# Fitting an antibody Fv to an HTH merR-type domain-containing protein

The surface that the binder covers on this HTH merR-type domain-containing protein consists of a loop and its neighbouring helices, where hydrophobic and charged side chains lie close together.

Target sequence: MYTFDDVIQELDFVISLKTLKNWANKIEKLTDTRFVRKYEKNTTGRSYGYKVFSFDQIEQFKKLVFMREQNISLEKAILSAFLSNEEKEQMETIEIRKKEYEEFRNDTKQLIKLAKKVLEENEQLKSKILSIEEMVKNKQAAT

Starting Fv: VH: QVQLVQSGAEVKKPGASVKVSCKASGYTFTKYGMSWVRQAPGQGLEWMGVIYPGGNTLYAQKLQGRVTMTTDTSTSTAYMELRSLRSDDTAVYYCARRKRGSLDVWGQGTTVTVSS VL: DIQMTQSPSSLSASVGDRVTITCRASEDLDGYPSWYQQKPGKAPKLLIYATDKLETGVPSRFSGSGSGTDFTLTISSLQPEDFATYYCQQNFLRPTFGQGTKLEIK

All structures and binding outcomes here are computed, not measured. Numbering runs sequentially along each chain rather than following an antibody scheme. Binder residues are marked heavy-chain or light-chain, and each trial is compared with the parent, the best design so far.

## Trial 1: heavy-chain Arg98Ser

Due to heavy-chain Arg98Ser in CDR-H3, the predicted interaction is undermined. A long, positive side chain gives way to a short, neutral one. Neither the starting design nor the variant can be placed reliably on the target, so contacts cannot explain the loss. The arginine stays.

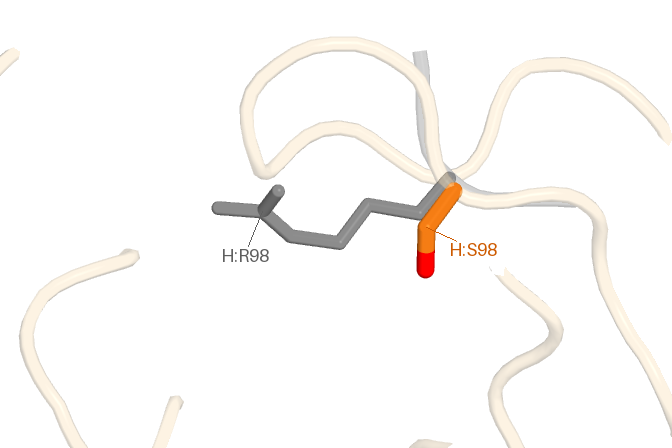
Heavy-chain Arg98Ser, with the old binder overlaid on the new pose, the old side chain gray and the new one orange; target residues, blue in close-ups, are too distant to appear. Throughout, dashed lines are the polar contacts of just the one model drawn; a bond that most other predictions lack is treated as absent in the text.

## Trial 2: heavy-chain Leu58Phe

With heavy-chain Leu58Phe in CDR-H2, binding is expected to decrease relative to the parent. The side chain becomes larger and aromatic, but without a dependable model of either complex, the cause remains open. The replacement is dropped.

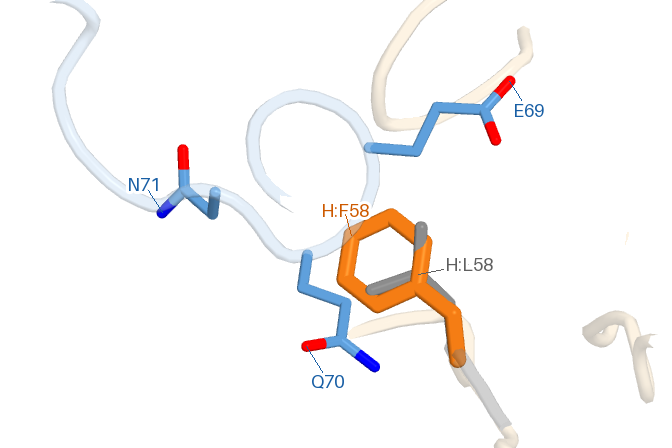
Heavy-chain Leu58Phe near target Glu69, Gln70 and Asn71, with the old binder overlaid on the new pose.

## Trial 3: heavy-chain Arg100Lys + light-chain Asp30Glu

The binding prediction for heavy-chain Arg100Lys + light-chain Asp30Glu is a large gain. A defined binding mode now emerges. In CDR-H3, the backbone of heavy-chain Lys100 hydrogen-bonds to target Asp12. In CDR-L1, light-chain Glu30 bonds through its backbone to target Ser16 and Thr19 and forms a salt bridge with target Arg68.

Both replacements preserve charge. Glutamate's extra methylene may help it reach the arginine, although neither change is tested alone. The pair is carried forward as the new parent.

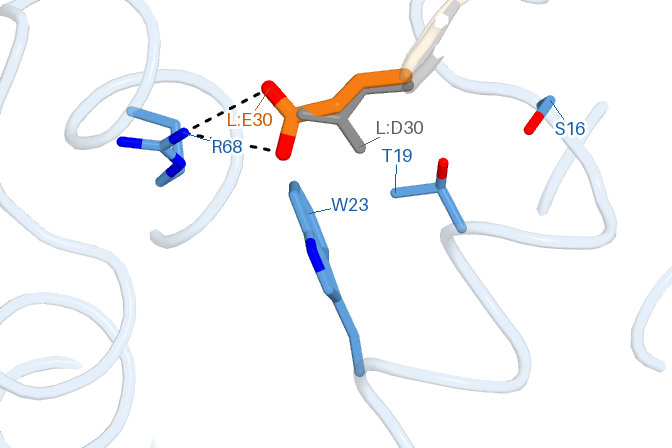
Light-chain Asp30Glu with target Ser16, Thr19, Trp23 and Arg68.

## Trial 4: heavy-chain Arg98Asp

Heavy-chain Arg98Asp severely undermines the modelled interaction. The parent's arginine rests against target Val14 and forms a salt bridge with target Glu69. Aspartate is shorter and negative, so it probably turns attraction into repulsion. The variant has no clear placement and is discarded.

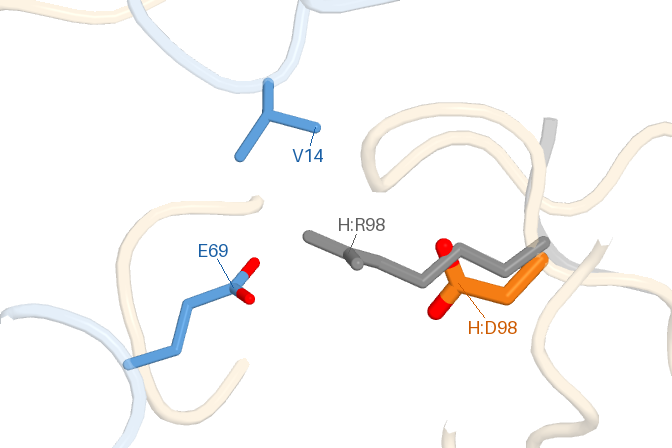
Heavy-chain Arg98Asp overlaid on the parent's pose, beside target Val14 and Glu69.

## Trial 5: heavy-chain Arg98Leu + light-chain Tyr32Phe

Once heavy-chain Arg98Leu + light-chain Tyr32Phe is introduced, binding is expected to fall far below the parent's. In CDR-L1, light-chain Tyr32 lies against target Phe13, Ile15 and Ser16 and hydrogen-bonds to the backbone of target Leu17. Phenylalanine keeps the ring but lacks the hydroxyl, while leucine cannot form the arginine's salt bridge. Either loss could explain why the binding mode becomes uncertain. Neither replacement is kept.

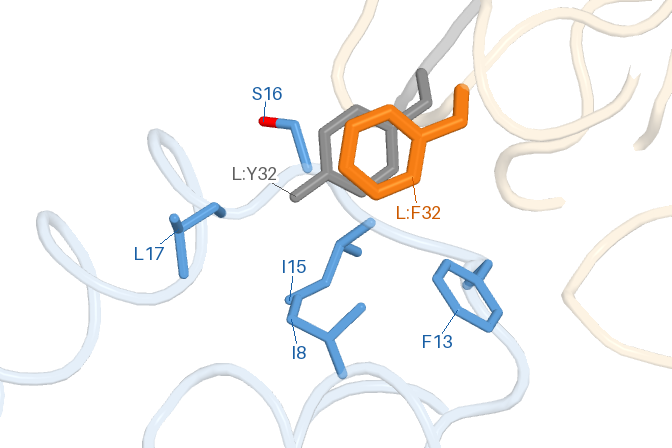
Light-chain Tyr32Phe with target Ile8, Phe13, Ile15, Ser16 and Leu17.

## Trial 6: light-chain Leu93Pro

The computed result for light-chain Leu93Pro in CDR-L3 is a gain in binding. Leucine presses against target Glu69, whereas proline only grazes target Arg68 and Glu69. New contacts appear elsewhere: heavy-chain Tyr52 hydrogen-bonds to target Glu69, heavy-chain Leu58 settles against the same residue, and light-chain Asn91 bonds to the backbone of target Val14.

Proline restricts backbone rotation and may shape the loop so that its neighbours sit better. This variant becomes the parent.

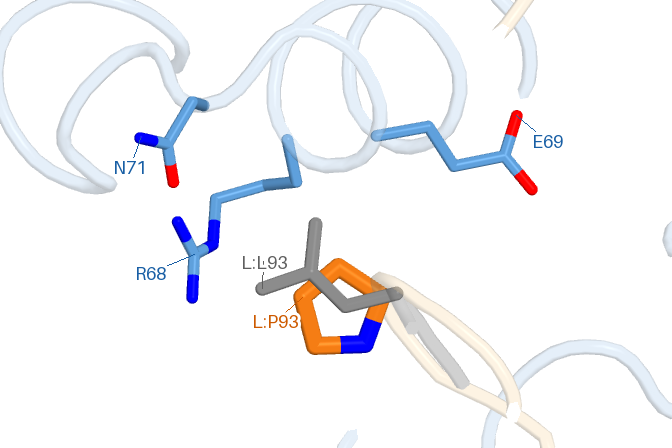
Light-chain Leu93Pro with target Arg68, Glu69 and Asn71.

## Trial 7: heavy-chain Tyr52His + light-chain Gly31Leu

Due to heavy-chain Tyr52His + light-chain Gly31Leu, the predicted interaction is greatly weakened. The parent's CDR-H2 tyrosine touches and hydrogen-bonds to target Glu69, and its CDR-L1 glycine skims target Val14, Ile15 and Ser16. The variant finds no reliable orientation. Histidine may fall short of the glutamate, or leucine may crowd the target loop. Both are dropped.

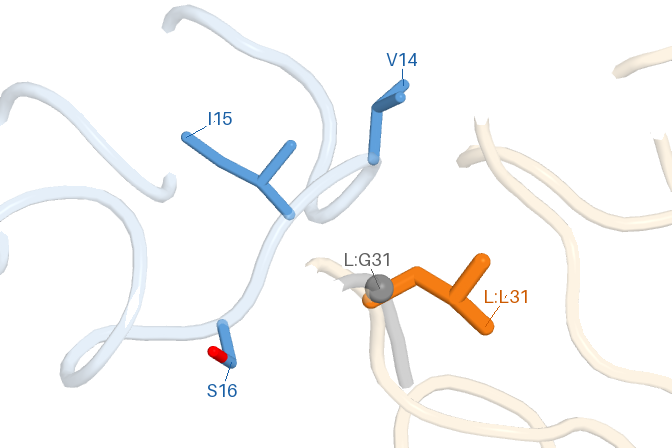
Light-chain Gly31Leu with target Val14, Ile15 and Ser16.

## Trial 8: heavy-chain Leu58Tyr + light-chain Tyr32Lys

With heavy-chain Leu58Tyr + light-chain Tyr32Lys, binding is expected to decrease sharply. Heavy-chain Tyr58 retains contact with target Glu69, adds a hydrogen bond to its backbone and reaches target Asn71. Light-chain Glu30 also gains packing against target Thr19.

Light-chain Lys32, however, touches only target Ser16, giving up target Phe13, Ile15 and the bond to Leu17. Losing the aromatic ring over this hydrophobic patch plausibly outweighs the additions, though the pair does not separate the effects. The parent stands.

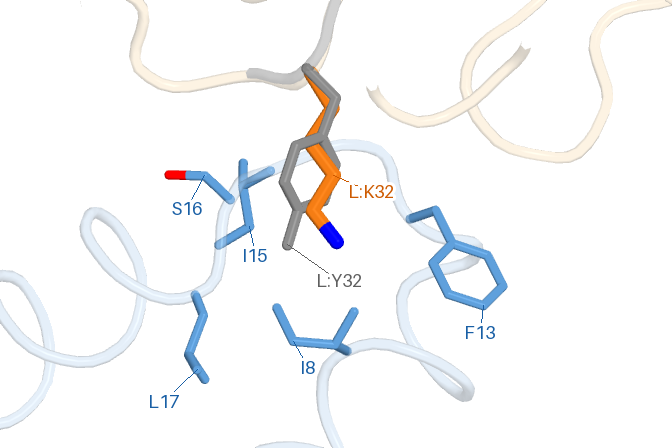
Light-chain Tyr32Lys with target Ile8, Phe13, Ile15, Ser16 and Leu17.

## Trial 9: heavy-chain Tyr52Thr + light-chain Tyr49Ser

The binding prediction for heavy-chain Tyr52Thr + light-chain Tyr49Ser is a large loss. Threonine is probably too short to reproduce the contacts of heavy-chain Tyr52 with target Glu69. Light-chain Tyr49, in the framework, merely brushes target Phe13 but might support nearby loops. The variant's complex is too uncertain to assign blame, and both tyrosines stay.

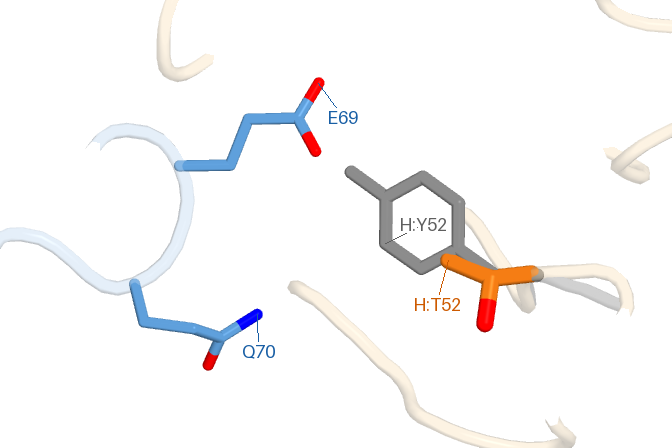
Heavy-chain Tyr52Thr overlaid on the parent's pose, beside target Glu69 and Gln70.

## Trial 10: heavy-chain Leu58Asn

Due to heavy-chain Leu58Asn, the modelled interaction is reinforced. Leucine's packing against target Glu69 is exchanged for a hydrogen bond to that residue's backbone. A compact amide seems to suit this polar edge better than a hydrocarbon. Tyrosine makes a similar bond in trial 8, where the accompanying replacement may mask any benefit. The asparagine variant becomes the parent.

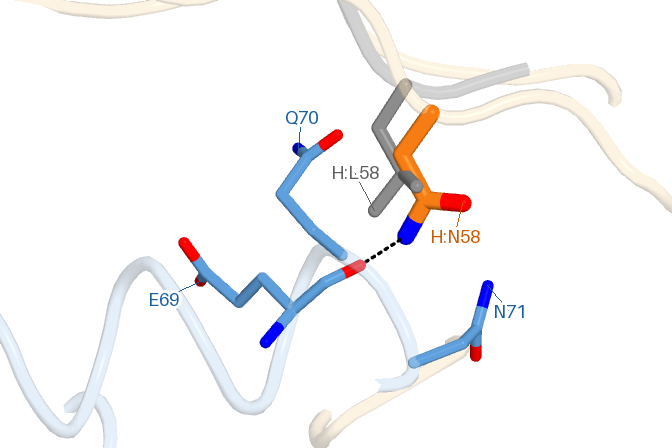
Heavy-chain Leu58Asn with target Glu69, Gln70 and Asn71.

## Trial 11: heavy-chain Gly101Phe

Once heavy-chain Gly101Phe enters CDR-H3, binding is expected to drop steeply relative to the parent. The glycine shares a backbone-to-backbone hydrogen bond with target Asp12. A bulky ring may obstruct this close approach or alter the loop's shape. No convincing binding mode remains, and glycine is retained.

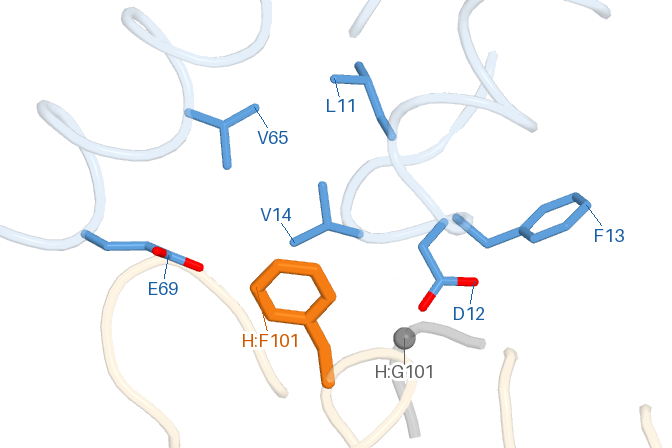
Heavy-chain Gly101Phe with target Leu11, Asp12, Phe13, Val14, Val65 and Glu69.

## Trial 12: light-chain Phe92Lys

The computed result for light-chain Phe92Lys in CDR-L3 is a large loss of binding. The parent's phenylalanine nestles among target Val14, Ile15, Trp23, Val65, Arg68 and Glu69, spanning loop and helices. Lysine would put a charge into this largely hydrophobic site, beside an arginine, which likely explains why the variant lacks a settled position. It is discarded.

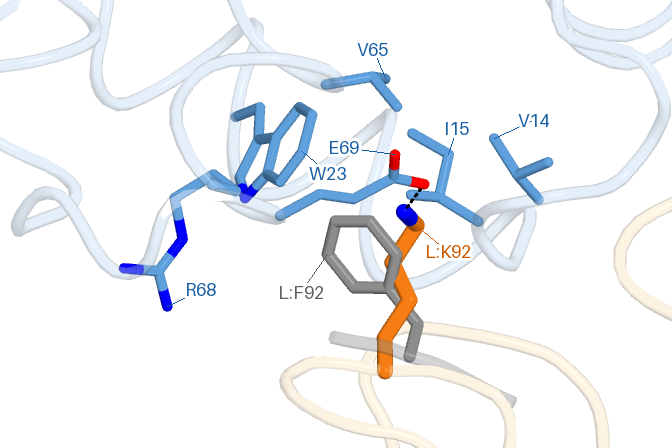
Light-chain Phe92Lys with target Val14, Ile15, Trp23, Val65, Arg68 and Glu69.

## Trial 13: heavy-chain Gly101Ile

Heavy-chain Gly101Ile strongly undermines the predicted interaction. Isoleucine meets target Phe13 and Val14, and some packing appears elsewhere, but the backbone hydrogen bonds from heavy-chain positions 100 and 101 to target Asp12 disappear. Heavy-chain Arg98 also loses target Val14, and light-chain Ala50 loses target Phe13.

Together with the phenylalanine result, this suggests that bulk here displaces the loop at a cost that added packing cannot repay. Glycine stays.

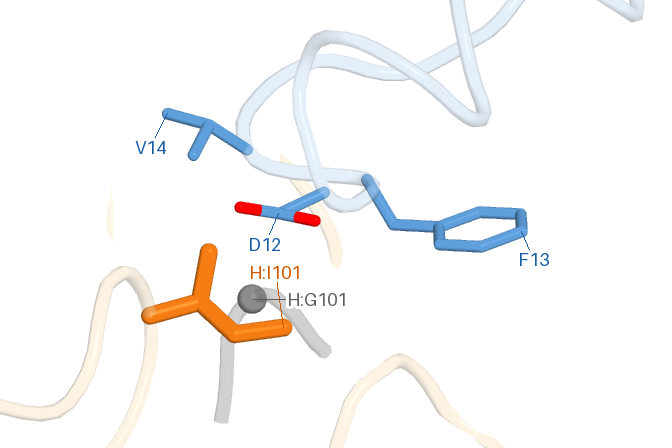
Heavy-chain Gly101Ile with target Asp12, Phe13 and Val14.

## Trial 14: heavy-chain Tyr52Phe + heavy-chain Leu103Phe

With heavy-chain Tyr52Phe + heavy-chain Leu103Phe, binding is expected to stay about level with the parent. In this parent, heavy-chain Tyr52 leans on target Glu69 without its earlier hydrogen bond. Phenylalanine preserves that contact and adds target Phe66, while heavy-chain Asn58 gains a hydrogen bond to target Asn71. Heavy-chain position 103, in CDR-H3, makes no persistent target contact with either side chain.

The tyrosine hydroxyl thus appears dispensable, unless the replacements offset each other. The parent is retained.

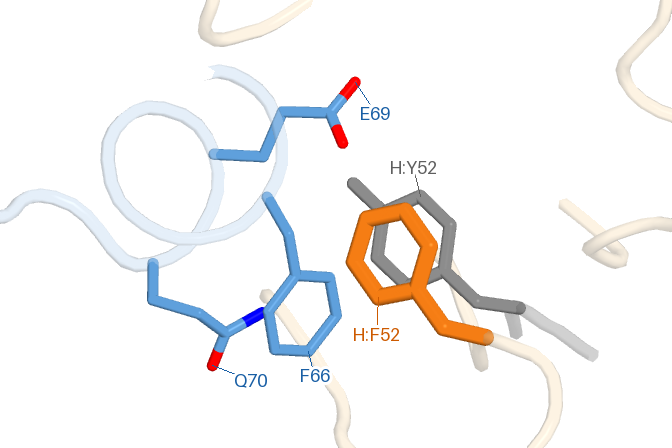
Heavy-chain Tyr52Phe with target Phe66, Glu69 and Gln70.

## The resulting design

The best design, from trial 10, carries heavy-chain Leu58Asn + Arg100Lys and light-chain Asp30Glu + Leu93Pro. It is predicted to bind far better than the start, with moderate confidence in the modelled interface.

Final Fv: VH: QVQLVQSGAEVKKPGASVKVSCKASGYTFTKYGMSWVRQAPGQGLEWMGVIYPGGNTNYAQKLQGRVTMTTDTSTSTAYMELRSLRSDDTAVYYCARRKKGSLDVWGQGTTVTVSS VL: DIQMTQSPSSLSASVGDRVTITCRASEDLEGYPSWYQQKPGKAPKLLIYATDKLETGVPSRFSGSGSGTDFTLTISSLQPEDFATYYCQQNFPRPTFGQGTKLEIK

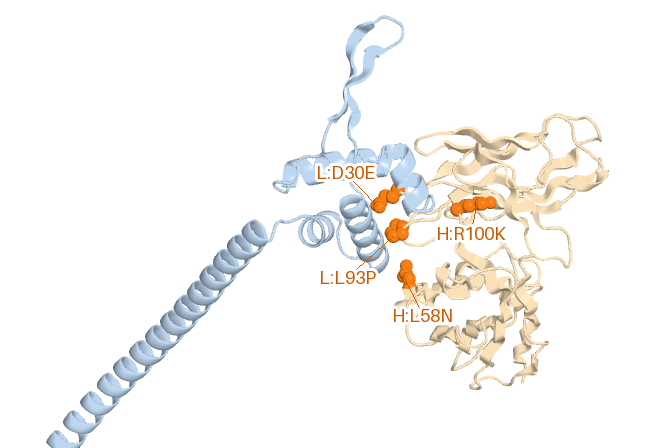
The whole final complex, with the target pale blue, the binder pale orange and side chains that differ from the start as orange spheres.

## What this target wants from a binder

The predictions favor aromatic rings over the target's hydrophobic patches: light-chain Phe92 between loop and helices, and light-chain Tyr32 along the loop. Around them, they favor complementary charges, pairing heavy-chain Arg98 with target Glu69, light-chain Glu30 with target Arg68, and the untested light-chain Asp28 with target Lys18.

They also favor a close backbone fit, with heavy-chain Lys100 and Gly101 bonding to target Asp12 and proline at light-chain position 93. Beside target Glu69, the preferred side chains are a small amide at heavy-chain position 58 and, more tentatively, a six-membered aromatic ring at heavy-chain position 52.

The models argue against bulk at heavy-chain position 101, lysine at light-chain position 92, and removing or reversing the charge at heavy-chain position 98. Replacing light-chain Gly31, Tyr32 or Tyr49 also looks risky, although that evidence comes only from paired replacements.